# Shaping a minibinder for peptide deformylase

Peptide deformylase is a metalloenzyme that removes the formyl group from the N-terminal methionine of newly made proteins. The site considered here is a pocket framed by helices and short strands, together with the loops around it.

Target sequence: MILDILKFPDERLRIKAVEVEKVDDSVKILVANMFETMYAKDGIGLAATQIDQHLQIVVMDVPDSGADYQLLLKKRESKTKKPLKAKHPLCFINPKIIEKDGKETHSEGCLSVPGYYADVERFNHLVVEALNENGEAFTLEAKNLLAVCIQHELDHLKGILFVDYLSKLKQQRLKEKLKKSK

Starting minibinder, 91 residues: GDDDDENAIIIPLDDIVKFAKKEVKKAAKAQGVKVKDVPYDTKRYIFDTIAGALKYLDDNFNVLFLDSKGYRVDFEEFRRLFFFALIGPQR

Backbone model:
Amino acid sequence: MILDILKFPDERLRIKAVEVEKVDDSVKILVANMFETMYAKDGIGLAATQIDQHLQIVVMDVPDSGADYQLLLKKRESKTKKPLKAKHPLCFINPKIIEKDGKETHSEGCLSVPGYYADVERFNHLVVEALNENGEAFTLEAKNLLAVCIQHELDHLKGILFVDYLSKLKQQRLKEKLKKSK
Amino acid sequence: GDDDDENAIIIPLDDIVKFAKKEVKKAAKAQGVKVKDVPYDTKRYIFDTIAGALKYLDDNFNVLFLDSKGYRVDFEEFRRLFFFALIGPQR
């Protein structure tokens, strides 16, 4: 099912998400709907906050990111190249960034702030703990655009939008611009 | 006999992105603005028009979409890659 996406400056985007206590069938259905919604809107990430669900759930599929992450729970056996898939779907439930470093600036856009892109500085390397859509714990090391996407989506769970990192002048201009485009 | 890709319409991502960027440059000139200042709605219209034509080809012909590395992708992934390259990531 394709869900409605909340648009800035909707105050529901500012509600902090609570932890998922159990990954049950209702959570699995929500995750499936979030992926469907993300793909239908040409997005690479979606947080539950953006669809008015205030649970700590994010989904993403970042193009060409197969080389940008690895699961830390499994010992690496070799540097053997693995075939890259066209799609890289990831689900993070109750995510927590436990390490971050490196700085890089990327142009960011958001399904909740349509038509607006701006440069934001993010960490370019992360280690993240989370549950997957089956309720299984994992630890993931992420870099580059994937690391940027993870930080963007996790900010949504805290009620933070990428436009919050812009100067106060730019934020005011954005609000004025969005009022005129209506 | 076996079907072969010799009859396929081959559509590389880089060619579509290059074509679309030329259309954005034309729109910038027509509007008297820099390419970076072309409105999102103008870029989205260009994207939607090209993506719609590609969808029509995919539905009615044997089409082979290739990503920037030359690997085959389906239309839905090609559309995502095209959006990402022309307009930018959306989260």
């Amino acid at each position: 099912m394709i869900l409605d996406i909340l648009k800035f400056p909707d105050e529901r985007l500012r509600i902090k998400a609570v932890e998922v206590e159990k990954v049950d069938d209702s959570v699995k259905i929500l995750v499936a709907n979030m992926f469907e919604t993300m793909y239908a809107k040409d997005g690479i990430g979606l947080a539950a906050t953006q669809i008015d669900q205030h649970l700590q759930i994010v989904v993403m599929d970042v193009p060409d990111s197969g080389a940008d992450y690895q699961l830390l729970l499994k010992k690496r056996e070799s540097k053997t190249k693995k075939p890259l898939k066209a799609k890289h779907p990831l689900c993070f439930i109750n995510p927590k960034i436990i390490e971050k470093d490196g700085k890089e600036t990327h142009s960011e856009g958001c399904l909740s702030v349509p038509g607006y892109y701006a440069d934001v500085e993010r960490f370019n390397h992360l280690v993240v703990e989370a549950l997957n859509e089956n309720g299984e714990a994992f630890t993931l090391e992420a870099k580059n655009l994937l690391a940027v996407c993870i930080q963007h989506e996790l900010d949504h769970l805290k009620g933070i939008l990428f436009v919050d990192y812009l100067s106060k002048l730019k934020q005011q201009r954005l609000k004025e611009k969005l009022k005129k485009s209506k | 006999g076996d079907d072969d890709d010799e009859n396929a319409i081959i559509i590389p991502l880089d060619d579509i992105v290059k074509f679309a960027k030329k259309e954005v440059k034309k729109a910038a000139k027509a509007q008297g603005v820099k390419v970076k200042d072309v409105p999102y709605d103008t870029k989205r219209y260009i994207f939607d028009t090209i993506a719609g034509a590609l969808k029509y080809l995919d539905d009615n012909f044997n089409v082979l979409f290739l990503d920037s590395k030359g690997y085959r992708v389906d239309f839905e992934e090609f559309r995502r890659l095209f959006f990402f390259a022309l307009i930018g990531p959306q989260r």

The binder's helix 4 lies against target D42, D61 and P63, and its C-terminal tail reaches into the pocket beside target I44, C149 and H152. All structures and binding effects here are computed, so experiments might show otherwise. Each round makes one or more replacements in the working design, the best variant so far, and is judged against it.

## Helix 4 and the target's loops

Round 1 makes the replacement R79Y, and predicted binding stays about the same. The binder's arginine forms a salt bridge with target D42, whereas tyrosine only grazes that residue. This charge pair appears to contribute little, as is common for salt bridges near water. The starting sequence remains the working design.

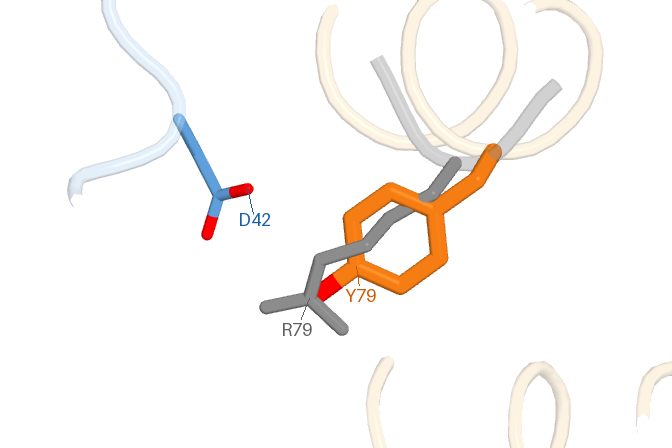
R79Y beside target D42, with the old side chain in gray, the new one in orange and the target in blue. In every panel, a dashed line is a polar contact in that particular model; the discussion ignores those that don't recur across predictions.

In round 2, L81Y leaves the design about as likely to bind, by the model. Leucine and tyrosine both rest against target P63, which suggests that either an aliphatic chain or an aromatic ring can cover the proline. The binder keeps L81.

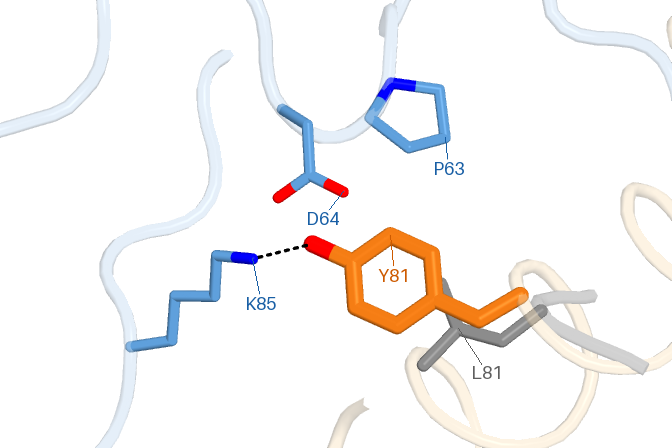
L81Y with target P63, D64 and K85.

Round 3 tries I87K, with no appreciable effect on predicted binding. Isoleucine lies against target Y117, while lysine meets it through a backbone hydrogen bond. The pose shifts, and binder P89 and Q90 lose their hydrogen bonds to target Y117 and K41, respectively. Gains and losses may offset each other, and the replacement is not kept.

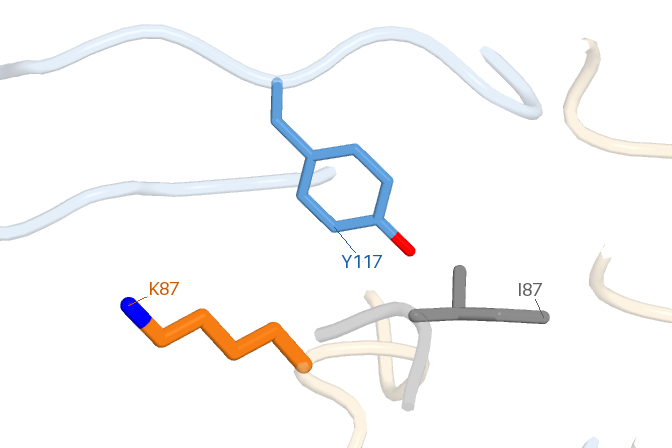
I87K next to target Y117.

F84L, in round 4, is predicted to improve binding. Phenylalanine contacts target L145, whereas the smaller leucine settles against target I44 and P63. As the binder repositions, its E76 gains a salt bridge with target K87 and its R91 backbone gains a hydrogen bond to target H152, although its E77 leaves target A86. A compact hydrophobic side chain may let both helix and tail seat better. F84L enters the working design.

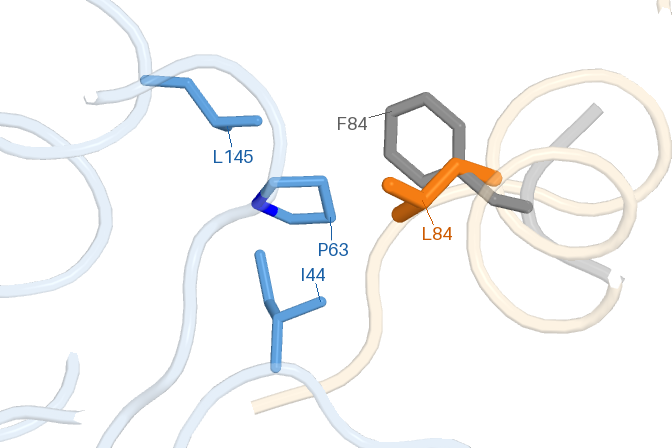
F84L among target I44, P63 and L145.

## The binder's strands and the target's lysine-rich edge

Round 5 combines I10M+L64A+L66Y and leaves predicted binding essentially unchanged. All three positions lie in the binder's strands. L64 only brushes target K81, and none of the new residues holds a lasting contact. The pose moves and binder E77 returns to target A86, to no evident advantage, so the set is dropped.

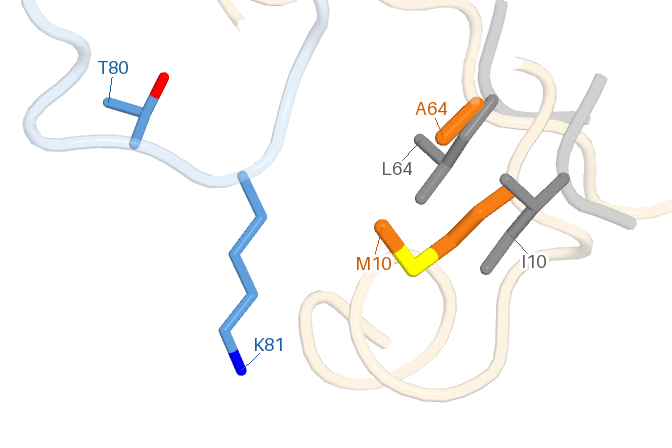
L64A and I10M, with target T80 and K81.

With E76Q in round 6, the binder is neither more nor less likely to bind, by the model. The glutamate, on helix 4, lies against target K87 and pairs with its charge, while glutamine makes no stable contact. This salt bridge also seems dispensable, and the working design is unchanged.

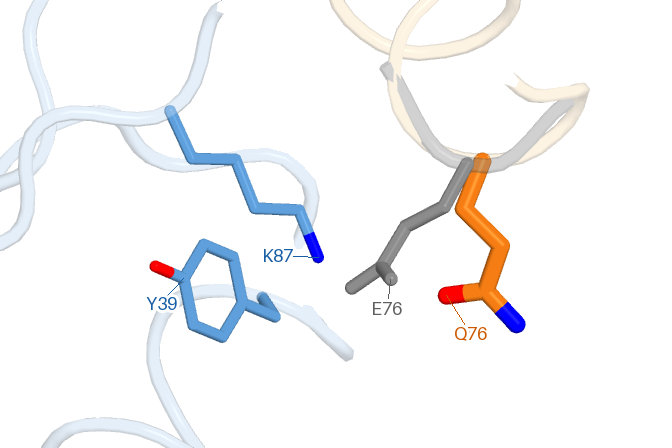
E76Q near target Y39 and K87.

Round 7 introduces G70W, which makes little difference to predicted binding. The glycine sits in a binder loop clear of the target, and even tryptophan only skims target R76 and K82. Binder R72 also comes to rest on target K82. The added bulk probably buries too little surface to matter, and G70 stays.

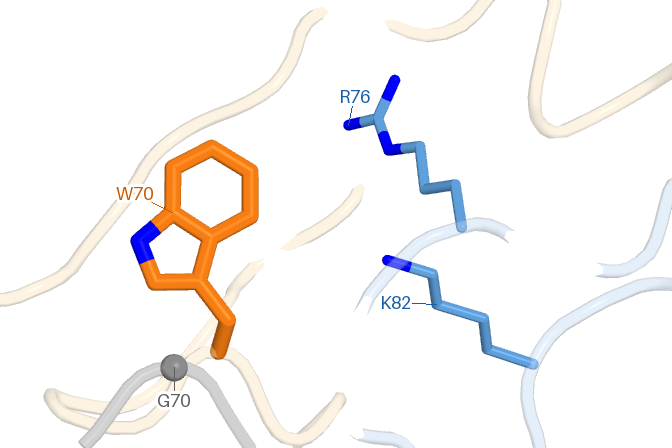
G70W with target R76 and K82.

## The pocket and the acidic patch

In round 8, D59N+E76Q+R91M is predicted to improve binding greatly. Binder position 59, in helix 3, has no lasting target contact before or after, and Q76 gives up the salt bridge with target K87. At the binder's C-terminus, M91 keeps the arginine's packing against target I44, C149 and H152 and extends it to E108 and V148. Its backbone remains hydrogen-bonded to target Q50, G109, L111 and H152.

Methionine is flexible and uncharged, so it plausibly fills this partly hydrophobic pocket without the cost of burying a charge. Since E76Q alone is neutral, R91M is the likeliest source of the gain, though it is not tested by itself. All three replacements join the working design.

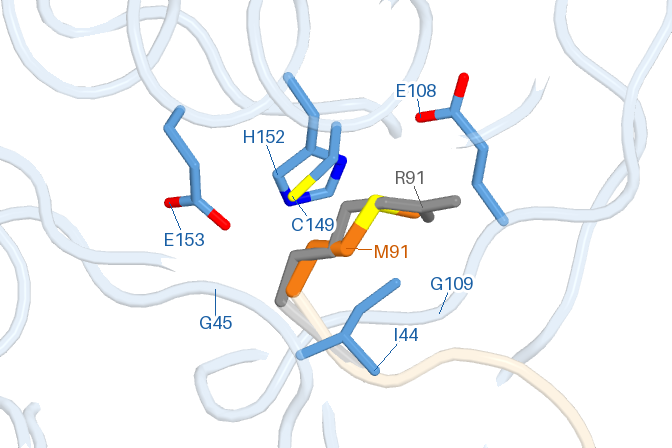
R91M among target I44, E108, G109, C149, H152 and E153.

Round 9 tests R80Y, and the design is far less likely to bind, by the model. From helix 4, the arginine forms a salt bridge with target D61, hydrogen-bonds to the backbone of G43 and D61, and lies against Y39, D42 and P63. Tyrosine retains those hydrogen bonds and contacts target G43, I44 and P63, but cannot pair with a charge. Binder D67 and R72 also lose contacts with target K85 and L84, respectively. The acidic patch appears to favor a long, positive side chain, and R80 is retained.

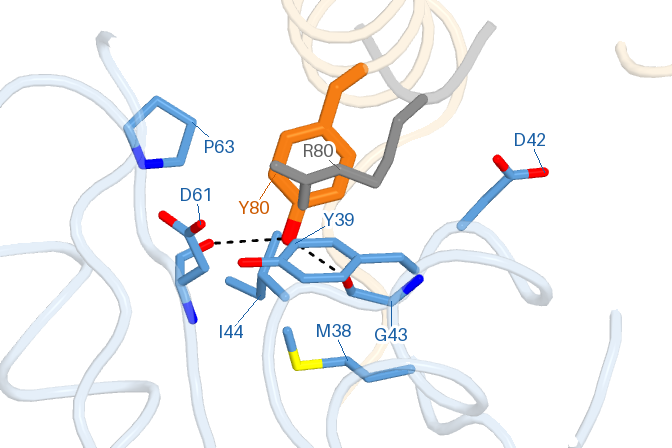
R80Y surrounded by target Y39, D42, G43, I44, D61 and P63.

## The loop before helix 4 and the tail

R72E, in round 10, leaves predicted binding about where it is. In this binder loop, arginine rests on target L84 and makes a backbone hydrogen bond with target K85, but sits near the like charge of target K82. Glutamate lets go of the target. Binder D67 likewise loses both a salt bridge with target K85 and an unfavorable approach to target D64. Removing attraction and repulsion together may explain the balance. The replacement is set aside.

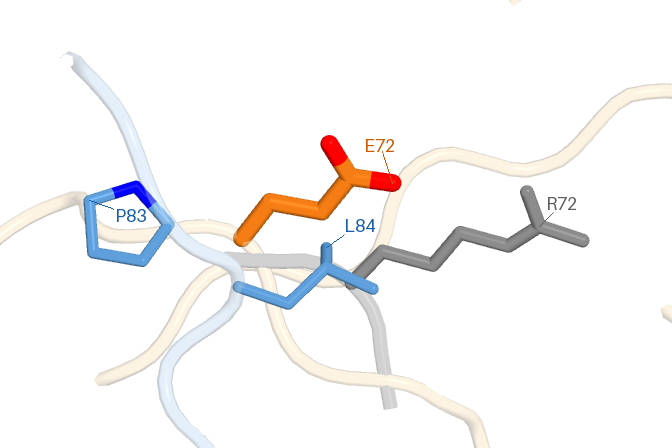
R72E beside target P83 and L84.

Round 11 brings R72V+G88E+Q90R, which is predicted to impair binding severely. V72 keeps only a faint touch on target P83 and L84. In the tail, E88 adds a hydrogen bond to target S107 and packing on Y117, while R90 preserves the glutamine's hydrogen bonds and spreads across target G109, C110, L111 and Y117. Elsewhere, binder K69 gains a salt bridge with target D64, but binder R80 loses its own with target D61, and binder Y40 and V73 lose packing contacts.

The bulkier tail may disturb the seating of helix 4, although no single replacement can be blamed. New local contacts evidently do not guarantee a better prediction, and the working design stands.

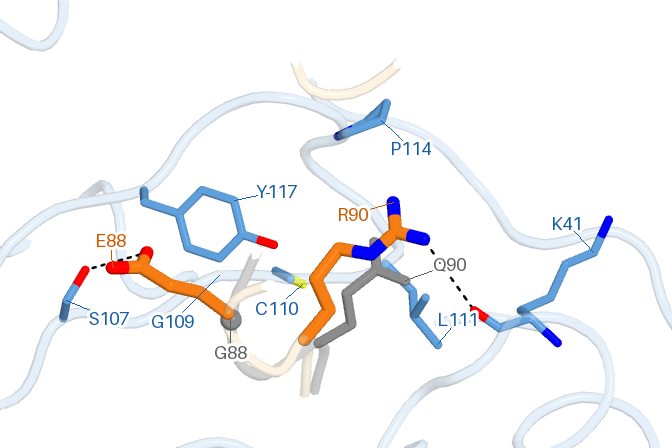
Q90R and G88E with target K41, S107, G109, C110, L111 and Y117.

For P39D+R72E+F83R in round 12, the model finds binding about as likely as before. Binder loop position 39 stays clear of the target, and E72 again disengages, with binder D67 and V73 leaving target K85. On helix 4, R83 lies against target D42 as phenylalanine does, forming no salt bridge despite the opposite charges. None of the three is adopted.

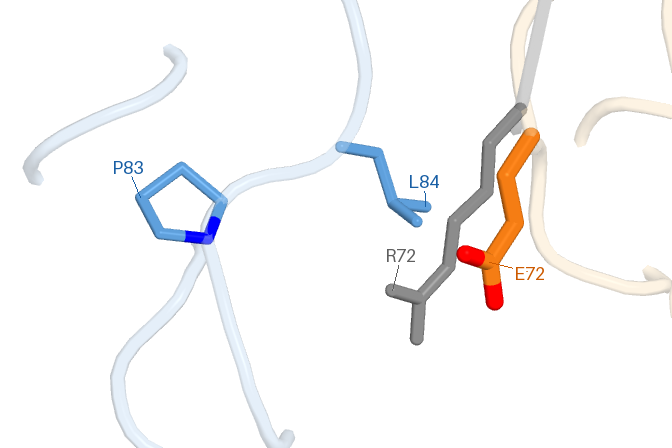
The R72E replacement of round 12, with target P83 and L84.

Round 13 applies Y40N+R80K+Q90F and is predicted to impair binding. N40, on helix 3, keeps the tyrosine's contact with target G115 but not Y117. K80 preserves the salt bridge with target D61 yet lacks the arginine's hydrogen bonds to the target backbone. F90 gains packing on target D42, C110 and P114, but its ring cannot replace the glutamine's hydrogen bond to the backbone of target K41. Binder P89 and M91 also lose some packing. The missing hydrogen bonds are a plausible cause, though the effects cannot be separated, and the set is discarded.

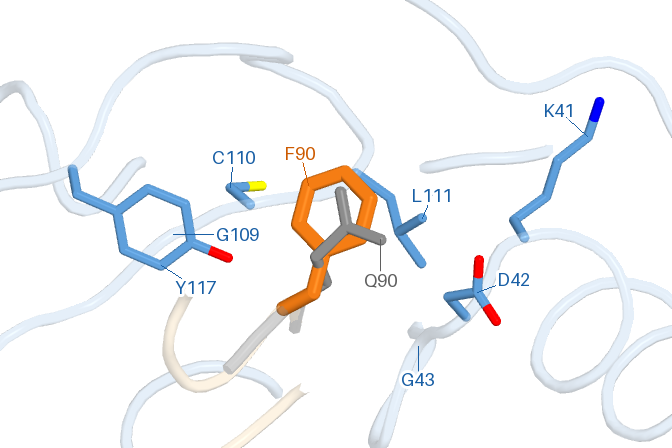
Q90F amid target K41, D42, C110 and L111.

In round 14, R72F+L84V+Q90H makes the design less likely to bind, by the model. F72 stays engaged, lying on target K82 and bonding to the backbone of P83 and K85. The shorter V84 hardly reaches target P63, which the binder's leucine covers. H90 loses the hydrogen bond to target K41, and binder R80 loses the one to target G43. Looser packing and poorer hydrogen bonding may both contribute. Nothing is carried forward.

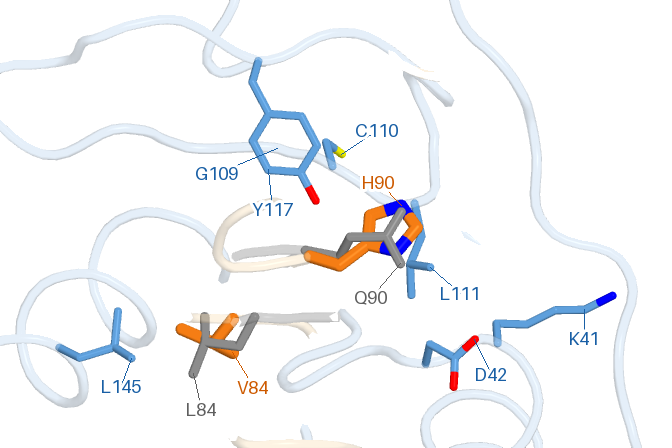
Q90H and L84V with target K41, C110, L111 and L145.

## The helices and their adjoining loops

Round 15 tries Y40D+F47H+R72I, and predicted binding holds roughly level. On helix 3, D40 still contacts target G115 and trades packing on Y117 for a hydrogen bond to its backbone. H47, like the phenylalanine, only grazes target D42. I72 and its binder neighbor V73 lose their target contacts, while binder R79 gains a hydrogen bond to the backbone of target A40. These positions appear tolerant, but the set is not kept.

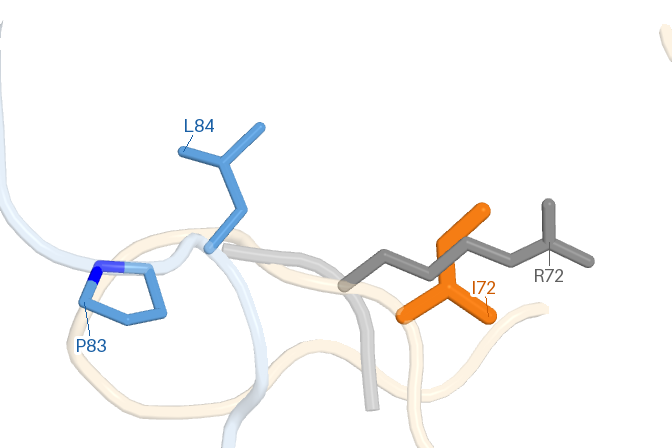
R72I near target P83 and L84.

D2E, in round 16, is predicted neither to improve nor to impair binding. The aspartate in helix 1 scarcely meets target K82, and glutamate makes no lasting contact. A change that conserves charge at the fringe of the interface presumably has little to act on. The binder keeps D2.

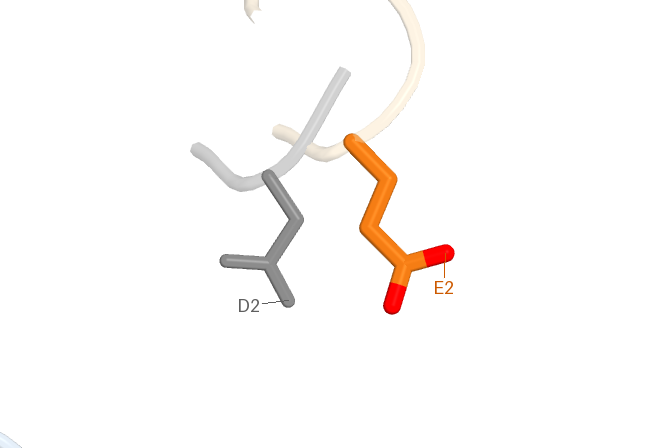
D2E with the old binder laid onto the new pose and no target residue close enough to draw.

Round 17 combines V73D+R79H+P89K, leaving the design much less likely to bind, by the model. D73 loses the valine's packing on target K85, and H79 loses the salt bridge with target D42. In the tail, K89 keeps the backbone bond to target G109 and reaches L145, but gives up the proline's packing on I44 and hydrogen bond to Y117. Binder D67 and R72 shed contacts too.

Earlier rounds tolerate lost contacts at binder positions 73 and 79, so suspicion falls on P89K. Proline's rigid ring may hold the tail in shape for the pocket, though this round does not isolate it. The set is dropped.

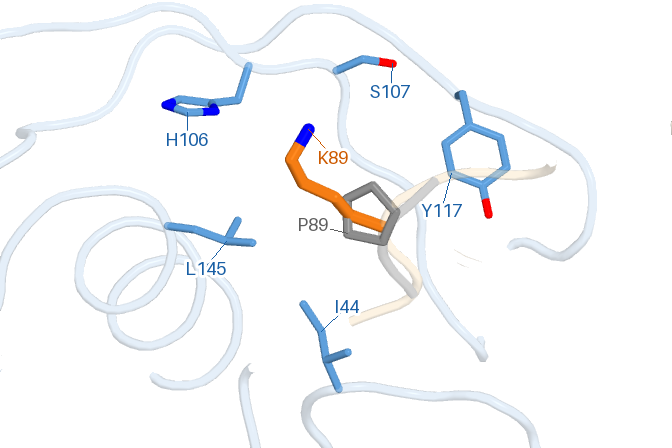
P89K with target I44, H106, S107, Y117 and L145.

In round 18, R79N has little effect on predicted binding. Asparagine only brushes target D42, giving up the arginine's packing and salt bridge. As with tyrosine in round 1, the charge at this helix 4 position seems optional, and the working design stays as it is.

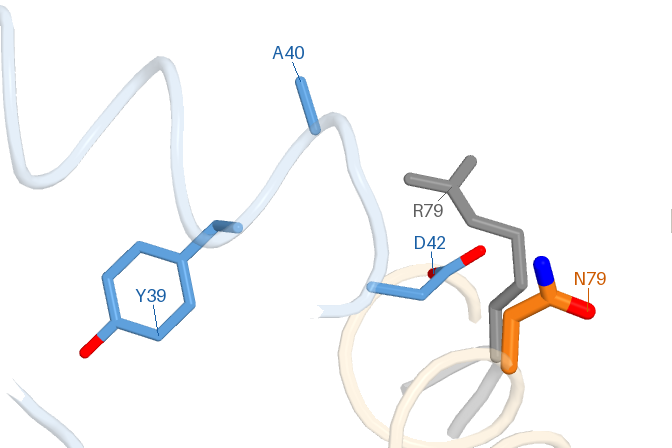
R79N beside target Y39, A40 and D42.

## The whole interface

The best design overall is that of round 8, which carries D59N+E76Q+F84L+R91M. By the model it is far more likely to bind than the start, and its interface is predicted with confidence.

Final sequence: GDDDDENAIIIPLDDIVKFAKKEVKKAAKAQGVKVKDVPYDTKRYIFDTIAGALKYLDNNFNVLFLDSKGYRVDFQEFRRLFFLALIGPQM

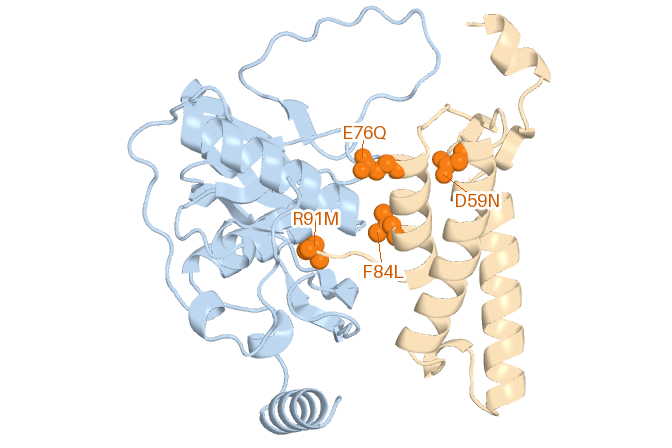
The final complex, with the target in pale blue, the binder in pale orange and the side chains that differ from the start as orange spheres.

The predictions favor a binder that grips this target through its tail and helix 4. In the tail, they point to methionine at position 91, lying against target I44, V148, C149 and H152 with its backbone hydrogen-bonded in the pocket. Leading up to it, they favor a small G88, a rigid P89 and a Q90 whose amide reaches the backbone of target K41. These tail preferences are all inferred from combined replacements.

On helix 4, the predictions favor arginine at position 80, which both pairs with target D61 and bonds to the nearby target backbone. At position 84, a medium-sized hydrophobic residue suits target P63: leucine fares better than phenylalanine, and valine may be too short.

Binder positions 40, 72, 76, 79, 81, 83 and 87 each accept a quite different side chain with little predicted effect, so their contacts, including the outlying salt bridges, appear secondary. The changes to avoid, by the model, are those that remove R80 or disturb its bonds, and those that put bulky or charged residues into positions 88 to 90, even when they add contacts.